# A minibinder against a DUF551 domain-containing protein

The target was a DUF551 domain-containing protein from Bacteroidales.

Target sequence: IVMNMEAKFKVGDRVRVLDCPVMPDAIGKSGIIRHTQGDLYRVEVDGKVIPDYALEADIELIRTQSPWISVTDSLPEVDTIVLTKGAYGYLLCFLSTLGEWETGAYVNEERLGITHWMPIPEFD

Starting binder: MDEKKKLKILLQAGKKIRNFLIEALKQGNEEMAEIALGALKAIVFQLEDFKEKGELTEKQKKFYEALNQMVEEVEKNQ

Predicted structure:
């Protein structure tokens, strides 16, 4: 297969089955990619790997939009308290004007290890 | 950040996140409920510092206790 430089889906991806001639009951269900070979995929649905390969066009990636923002994607405004995910679990932290995460809690701020953040959730 | 400003923000966030958790639970939105519960636990943890310093009013202490009780109740049902 000459044209397969990179698989669209990878092992571990959750997908929706759009078509499955050998197992029509799988259509519309979600599954997990267990093996790839070029643009062909083995998909597990309901704990059972479908006995034939799925074509790339016969499945679609299920993307869950996380409310968490990676610190590598963007940072919040300085001096703005946000909800953070890091080494201590969830904390309310802010970035200082020097670009350092601070919280003021009884934790080692050099070890906060913040990976993700989000604005404090609101319910108007 | 000024400690007084931080306390005000924590109390305001506590009210908002408590309401968000209640609504997420009513809707059966498990992902949002998990986030809201984690956030509420963080707020309780950080308010505890103020409580231990004697910096909460009696009304604010009761609010802290109510938040802590809600966290415990929700965790018991998970």
């Amino acid at each position: 297969i000459v044209m397969n430089m990179e698989a669209k889906f990878k092992v571990g991806d959750r997908v929706r089955v759009l078509d499955c001639p050998v197992m029509p009951d799988a259509i519309g269900k979600s599954g997990i990619i267990r093996h790839t070979q070029g643009d062909l995929y083995r998909v597990e649905v309901d704990g059972k790997v479908i006995p034939d390969y799925a074509l790339e066009a016969d499945i679609e990636l299920i993307r869950t939009q996380s409310p968490w923002i990676s610190v590598t994607d963007s940072l919040p405004e300085v001096d703005t308290i946000v909800l953070t995910k890091g080494a201590y679990g969830y904390l309310l932290c802010f970035l200082s004007t020097l670009g350092e995460w601070e919280t003021g809690a009884y934790v080692n701020e050099e070890r906060l290890g913040i990976t993700h953040w989000m604005p404090i959730p609101e319910f108007d | 950040m000024d400690e007084k400003k931080k306390l005000k923000i924590l109390l305001q966030a506590g009210k908002k996140i408590r309401n968000f958790l209640i609504e997420a639970l009513k809707q059966g939105n498990e992902e949002m409920a998990e986030i809201a519960l984690g956030a509420l636990k963080a707020i309780v943890f950080q308010l505890e510092d103020f409580k231990e310093k004697g910096e909460l009013t009696e009304k604010q202490k009761k609010f802290y206790e109510a938040l802590n009780q809600m966290v415990e109740e929700v965790e018991k049902n998970q």

All structures and binding outcomes described here were computational predictions, not measurements.

## Helix 2 near the target's P67 and Y90

The first mutant carried I35K, in the binder's helix 2, where isoleucine lay against the target's P67. When binding was modelled, the edit hurt it severely, and the starting design remained the parent. The mutant could not be placed reliably on the target, probably because a charged side chain suited this nonpolar contact poorly.

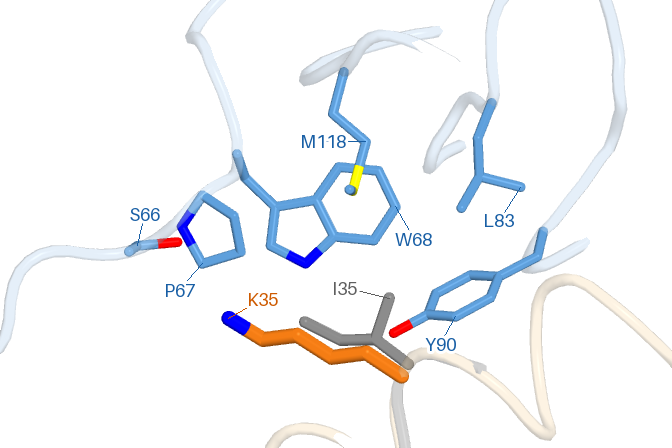
The I35K mutant laid onto the parent's pose near the target's P67, W68 and Y90, with the old side chain gray, the new one orange and target residues blue. Dashes in these pictures mark polar contacts in a single prediction; a bond that most other predictions lack is treated as absent in the text.

G38S added a side chain to a helix 2 glycine that only grazed the target's Y90. Predicted affinity went down, and the edit was dropped. Serine rested against Y90, but the pose shifted and the binder's I35 and A39 left the target's P67 and L83, respectively. Even a small side chain may have been too much here.

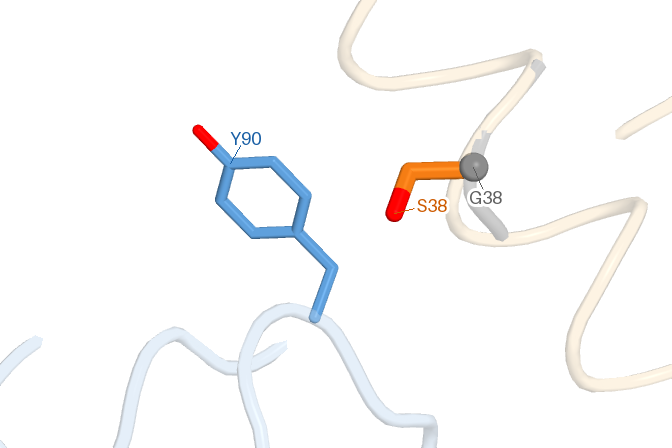
G38S beside the target's Y90, with the parent laid onto the new pose.

## The N-terminus and helix 1

M1E and F20M were made together. The binder's N-terminal M1 had touched the target's I81 and F94, and F20, in helix 1, had touched P121 and F123. In the prediction, the mutant performed worse than the parent, and neither edit was kept. No dependable pose emerged. A new charge beside hydrophobic residues or the loss of an aromatic ring could have been responsible.

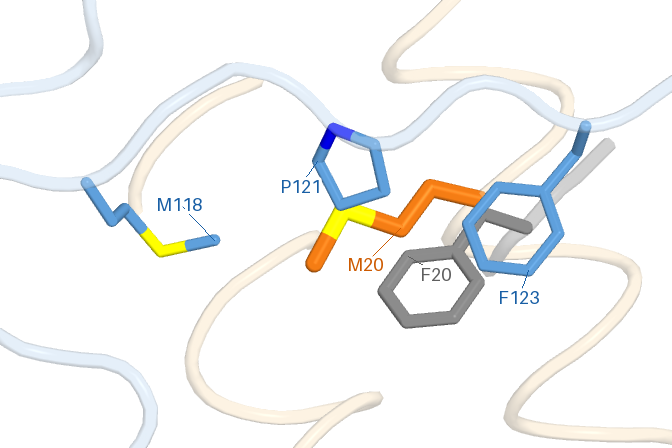
F20M near the target's M118, P121 and F123.

The next mutant combined I9S and K26R in helix 1. I9 had lain against the target's I81, whereas K26 had no consistent target contact. The pair greatly helped predicted binding, and this mutant became the parent. Serine still touched I81, and arginine stayed clear of the target. Elsewhere, the binder's K6 reached the target's F94 and F20 reached E122. A smaller residue 9 may have let the helix settle better, but neither edit was tested alone.

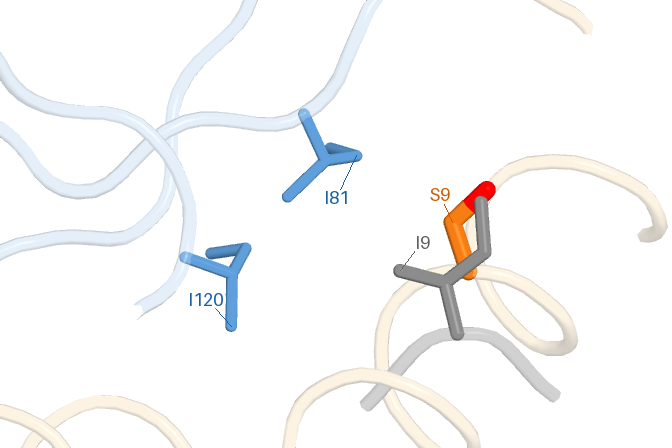
I9S beside the target's I81 and I120.

## Helix 2 along the target's strands

A42S placed a hydroxyl on a helix 2 alanine that touched the target's L91. Predicted affinity stayed about the same, so the parent was retained. Serine kept that contact and hydrogen-bonded to the target's L92 backbone. The pose also moved, separating the binder's L10 from L92 and A13 from I120, so gains and losses may have cancelled.

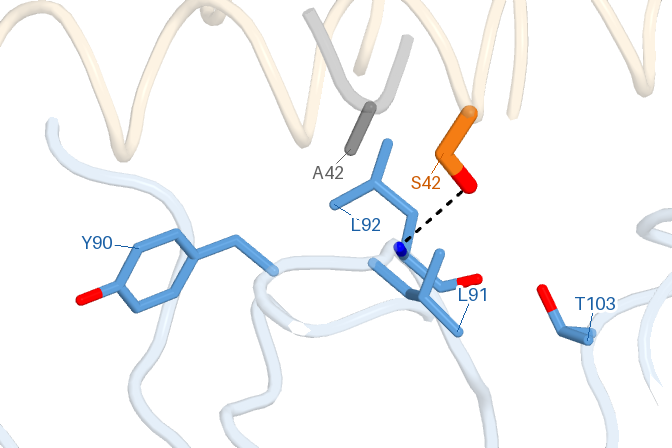
A42S among the target's Y90, L91, L92 and T103.

I43A shortened the neighbouring binder residue, which had pressed against the target's L92. This mutant was predicted to perform better than the parent and replaced it. Alanine made only marginal contact with L92, but helix 1 gained contacts: K6 formed a salt bridge with the target's E102, S9 met F94 and L10 met I81. Removing the branched side chain may have allowed a better overall fit.

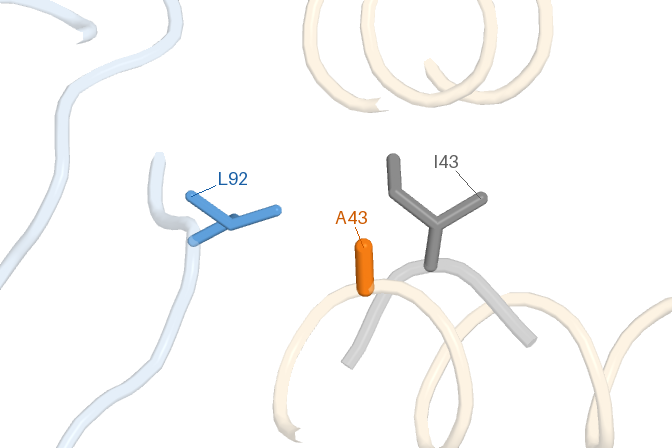
I43A beside the target's L92.

I35K was then made in this parent, where the isoleucine contacted the target's W68. The edit badly hurt computed binding and was discarded. Again, no reliable pose was found. The same result in both backgrounds suggested that this part of the target needed a hydrophobic partner.

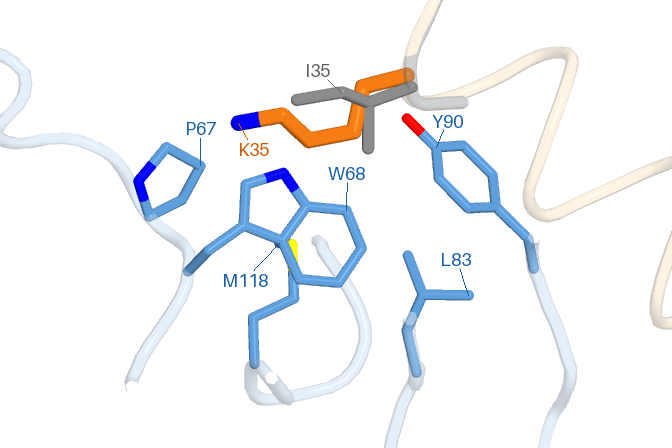
The I35K mutant laid onto the parent's pose near the target's W68, L83 and Y90.

A42R replaced the alanine facing the target's L91 with a long, charged residue. Predicted affinity fell, and the parent stood. Arginine touched L91, L92 and T103 and hydrogen-bonded to the T103 side chain and to the T103 and A105 backbones. Meanwhile, the binder's L10 lost the target's I81 and L92. Despite its new bonds, arginine was perhaps too bulky for a site that accepted alanine and serine.

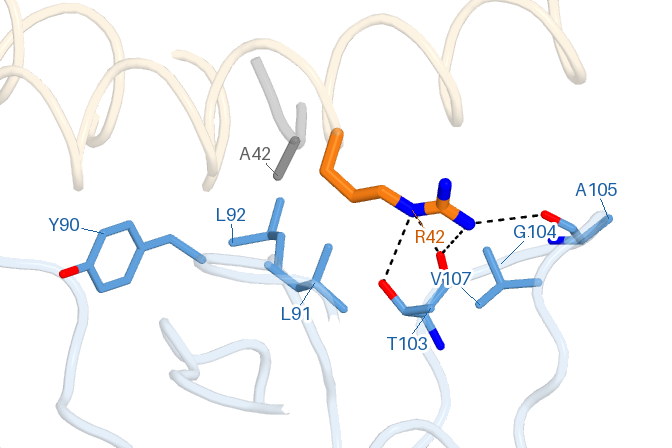
A42R among the target's L91, L92, T103 and A105.

F20N and Q46I altered both helices. The binder's F20 had covered the target's P121, E122 and F123, while Q46 had touched L92 and A105 and hydrogen-bonded to the L92 and T103 backbones. The modelled mutant performed far worse than the parent and was set aside. Asparagine still touched P121 and F123 and bonded to the P121 backbone. Isoleucine lay against G104 and A105, but its side chain could not replace glutamine's hydrogen bonds. That loss was a plausible cause, although the edits were not separated.

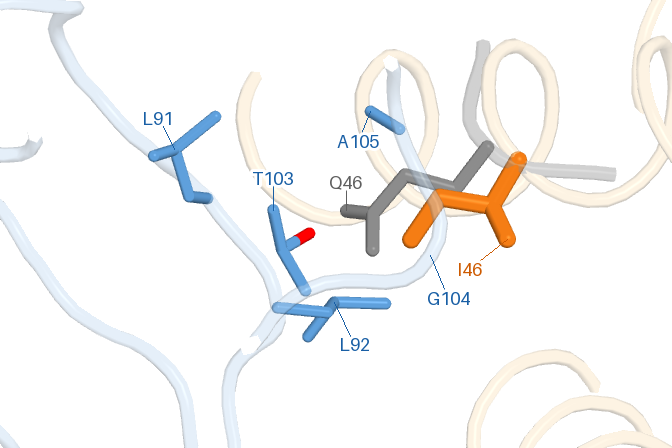
Q46I near the target's L92, T103, G104 and A105.

## Both ends of the helix 1 contact surface

F20K changed only the phenylalanine lying across the target's P121, E122 and F123. It neither helped nor hurt predicted binding appreciably and was not adopted. Lysine lost F123 but kept P121 and E122, presumably through its long aliphatic stem. An aromatic ring thus seemed dispensable here, which cast further suspicion on Q46I in the preceding mutant.

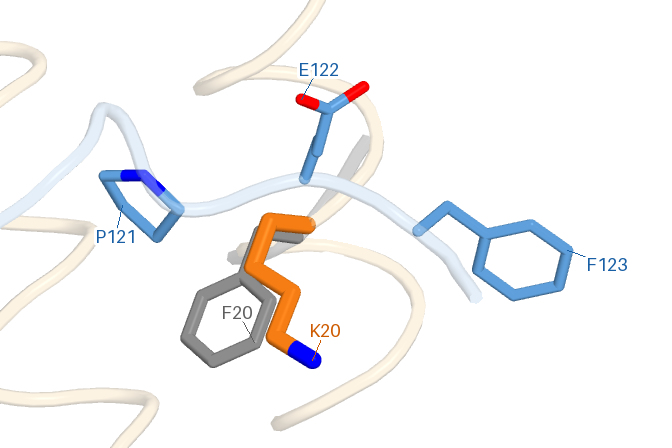
F20K beside the target's P121, E122 and F123.

M1I altered the binder's first residue, which in this parent touched the target's D79 and F94. Predicted affinity was essentially unchanged, and methionine was kept. Isoleucine made the same contacts, as might be expected of a hydrophobic residue of similar size.

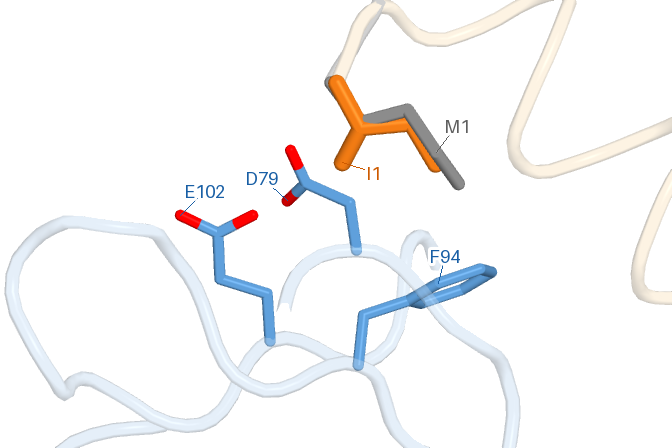
M1I near the target's D79, F94 and E102.

M1Y put an aromatic ring in place of the same methionine, next to the target's D79 and F94. The mutant was predicted to perform on par with the parent, which was retained. Tyrosine found no lasting contact with the target, suggesting that the contacts of residue 1 contributed little.

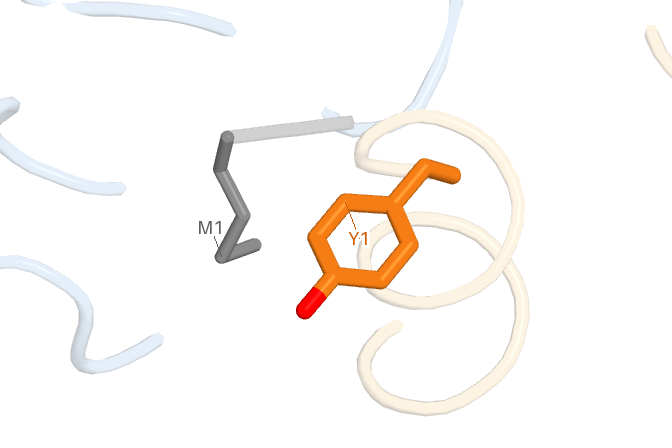
M1Y, with the parent laid onto the new pose and no target residue close enough to be drawn.

K16H replaced a helix 1 lysine that touched the target's I120 and formed a salt bridge with E122. The edit made no clear difference to modelled binding and was not carried forward. Histidine lost the salt bridge but still touched E122 and hydrogen-bonded to the F123 backbone, as the binder's N19 now also did. These bonds may have compensated for the lost charge pair.

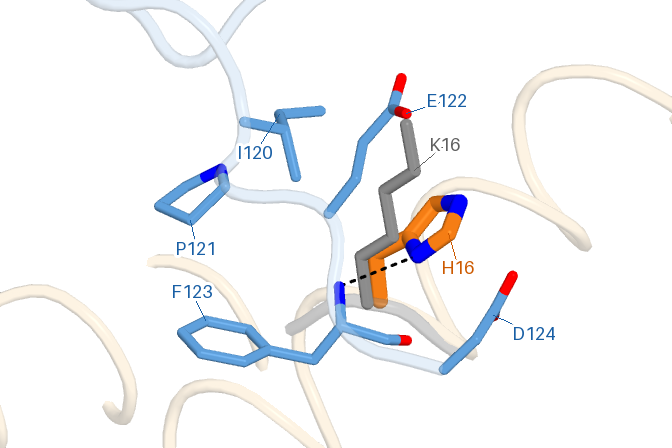
K16H beside the target's I120, E122 and F123.

## Contacts with the target's L83, L91 and F123

A39Q enlarged a helix 2 alanine that sat against the target's L83. Predicted affinity dropped sharply, and the edit was rejected. Glutamine touched L83 and Y90 and hydrogen-bonded to the T84 backbone, but the binder's S9, L10 and A13 lost the target's F94, I81 and I120, respectively. A long polar side chain probably fitted poorly in this hydrophobic site and disturbed the seating of helix 1.

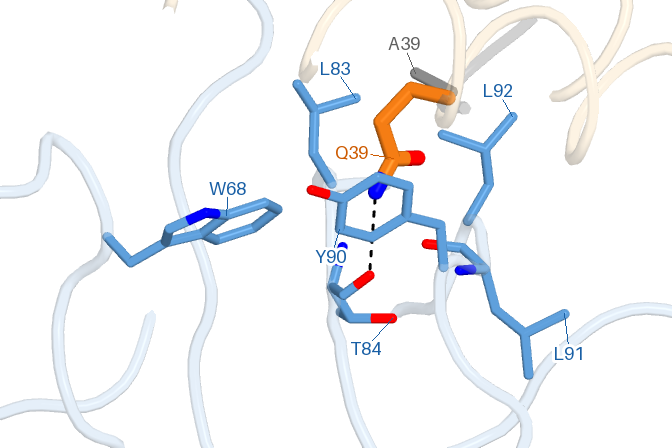
A39Q among the target's L83, T84, Y90 and L92.

E23R reversed the charge of a helix 1 residue resting on the target's F123. In the model, the mutant performed about as well as the parent, so glutamate stayed. Arginine also touched F123, implying that the contact depended more on the side chain's carbon stem than on its charge.

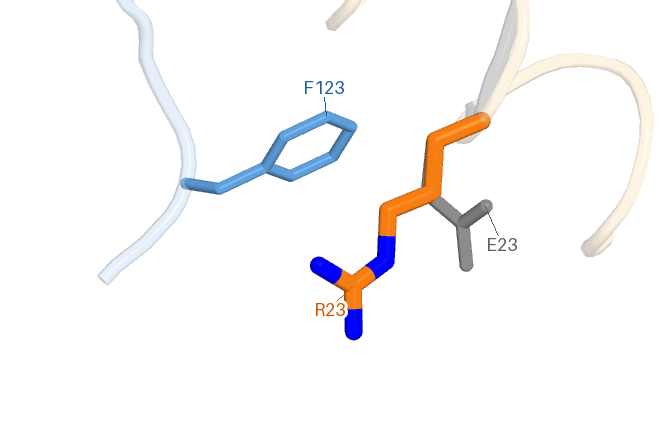
E23R beside the target's F123.

A42S was revisited, now alongside I43A, with the binder's A42 still touching the target's L91. The edit helped predicted binding, and the mutant became the parent. Serine contacted L91 and L92 and hydrogen-bonded to the L92 backbone. The binder's N19 gained a bond to the target's F123 backbone and F20 reached L83, although the K6 salt bridge was lost. The serine's bond had also formed in the earlier, neutral A42S mutant, whose parent differed only at position 43. The smaller neighbour may therefore have given serine room to be useful.

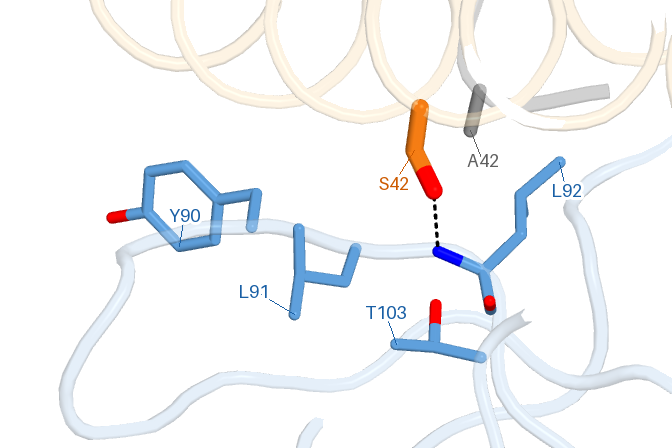
A42S, in the I43A background, among the target's Y90, L91, L92 and T103.

E23P introduced proline where the binder's glutamate lay against the target's F123. Predicted affinity decreased, and the parent was kept. Proline scarcely reached F123, and the binder's M32 contact and N19 hydrogen bond with that residue disappeared. Lacking both a long stem and a backbone amide hydrogen, proline probably gave up the contact and distorted helix 1.

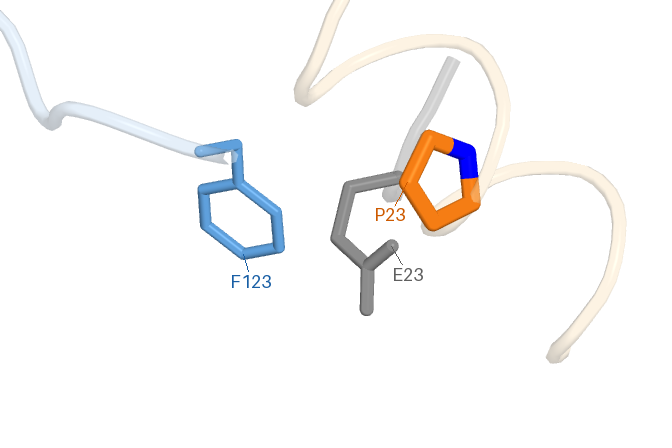
E23P beside the target's F123.

## The interface as a whole

The best design carried I9S, K26R, A42S and I43A. It was predicted to bind far better than the starting design, and its interface was modelled with confidence.

Final binder: MDEKKKLKSLLQAGKKIRNFLIEALRQGNEEMAEIALGALKSAVFQLEDFKEKGELTEKQKKFYEALNQMVEEVEKNQ

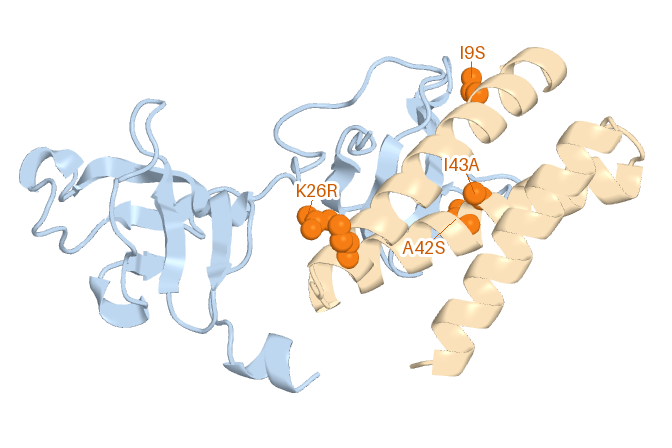
The final complex, with the target pale blue, the binder pale orange and the side chains that differ from the start as orange spheres.

The predictions favored a close fit of helix 2 against the target's strands. On the binder, this meant a hydrophobic residue at 35, facing the target's W68, L83 and Y90, and small residues beyond it: glycine at 38, alanine at 39 against L83 and L92, and alanine at 43. Hydrogen bonds to the target's L92 backbone came from serine at 42, beneficial only once residue 43 was small, and glutamine at 46, which also bonded to T103. That glutamine appeared worth keeping, although it was never changed alone.

Helix 1 covered the target's I81, F94 and the loop from I120 to F123. Serine at binder position 9 was favored together with arginine at 26, while positions 1, 16, 20 and 23 each tolerated quite different side chains. The predictions argued against lysine at 35, proline at 23, and enlarging the residue to serine at 38, glutamine at 39 or arginine at 42. Along helix 2, they favored side chains small enough to fit over larger ones that added hydrogen bonds.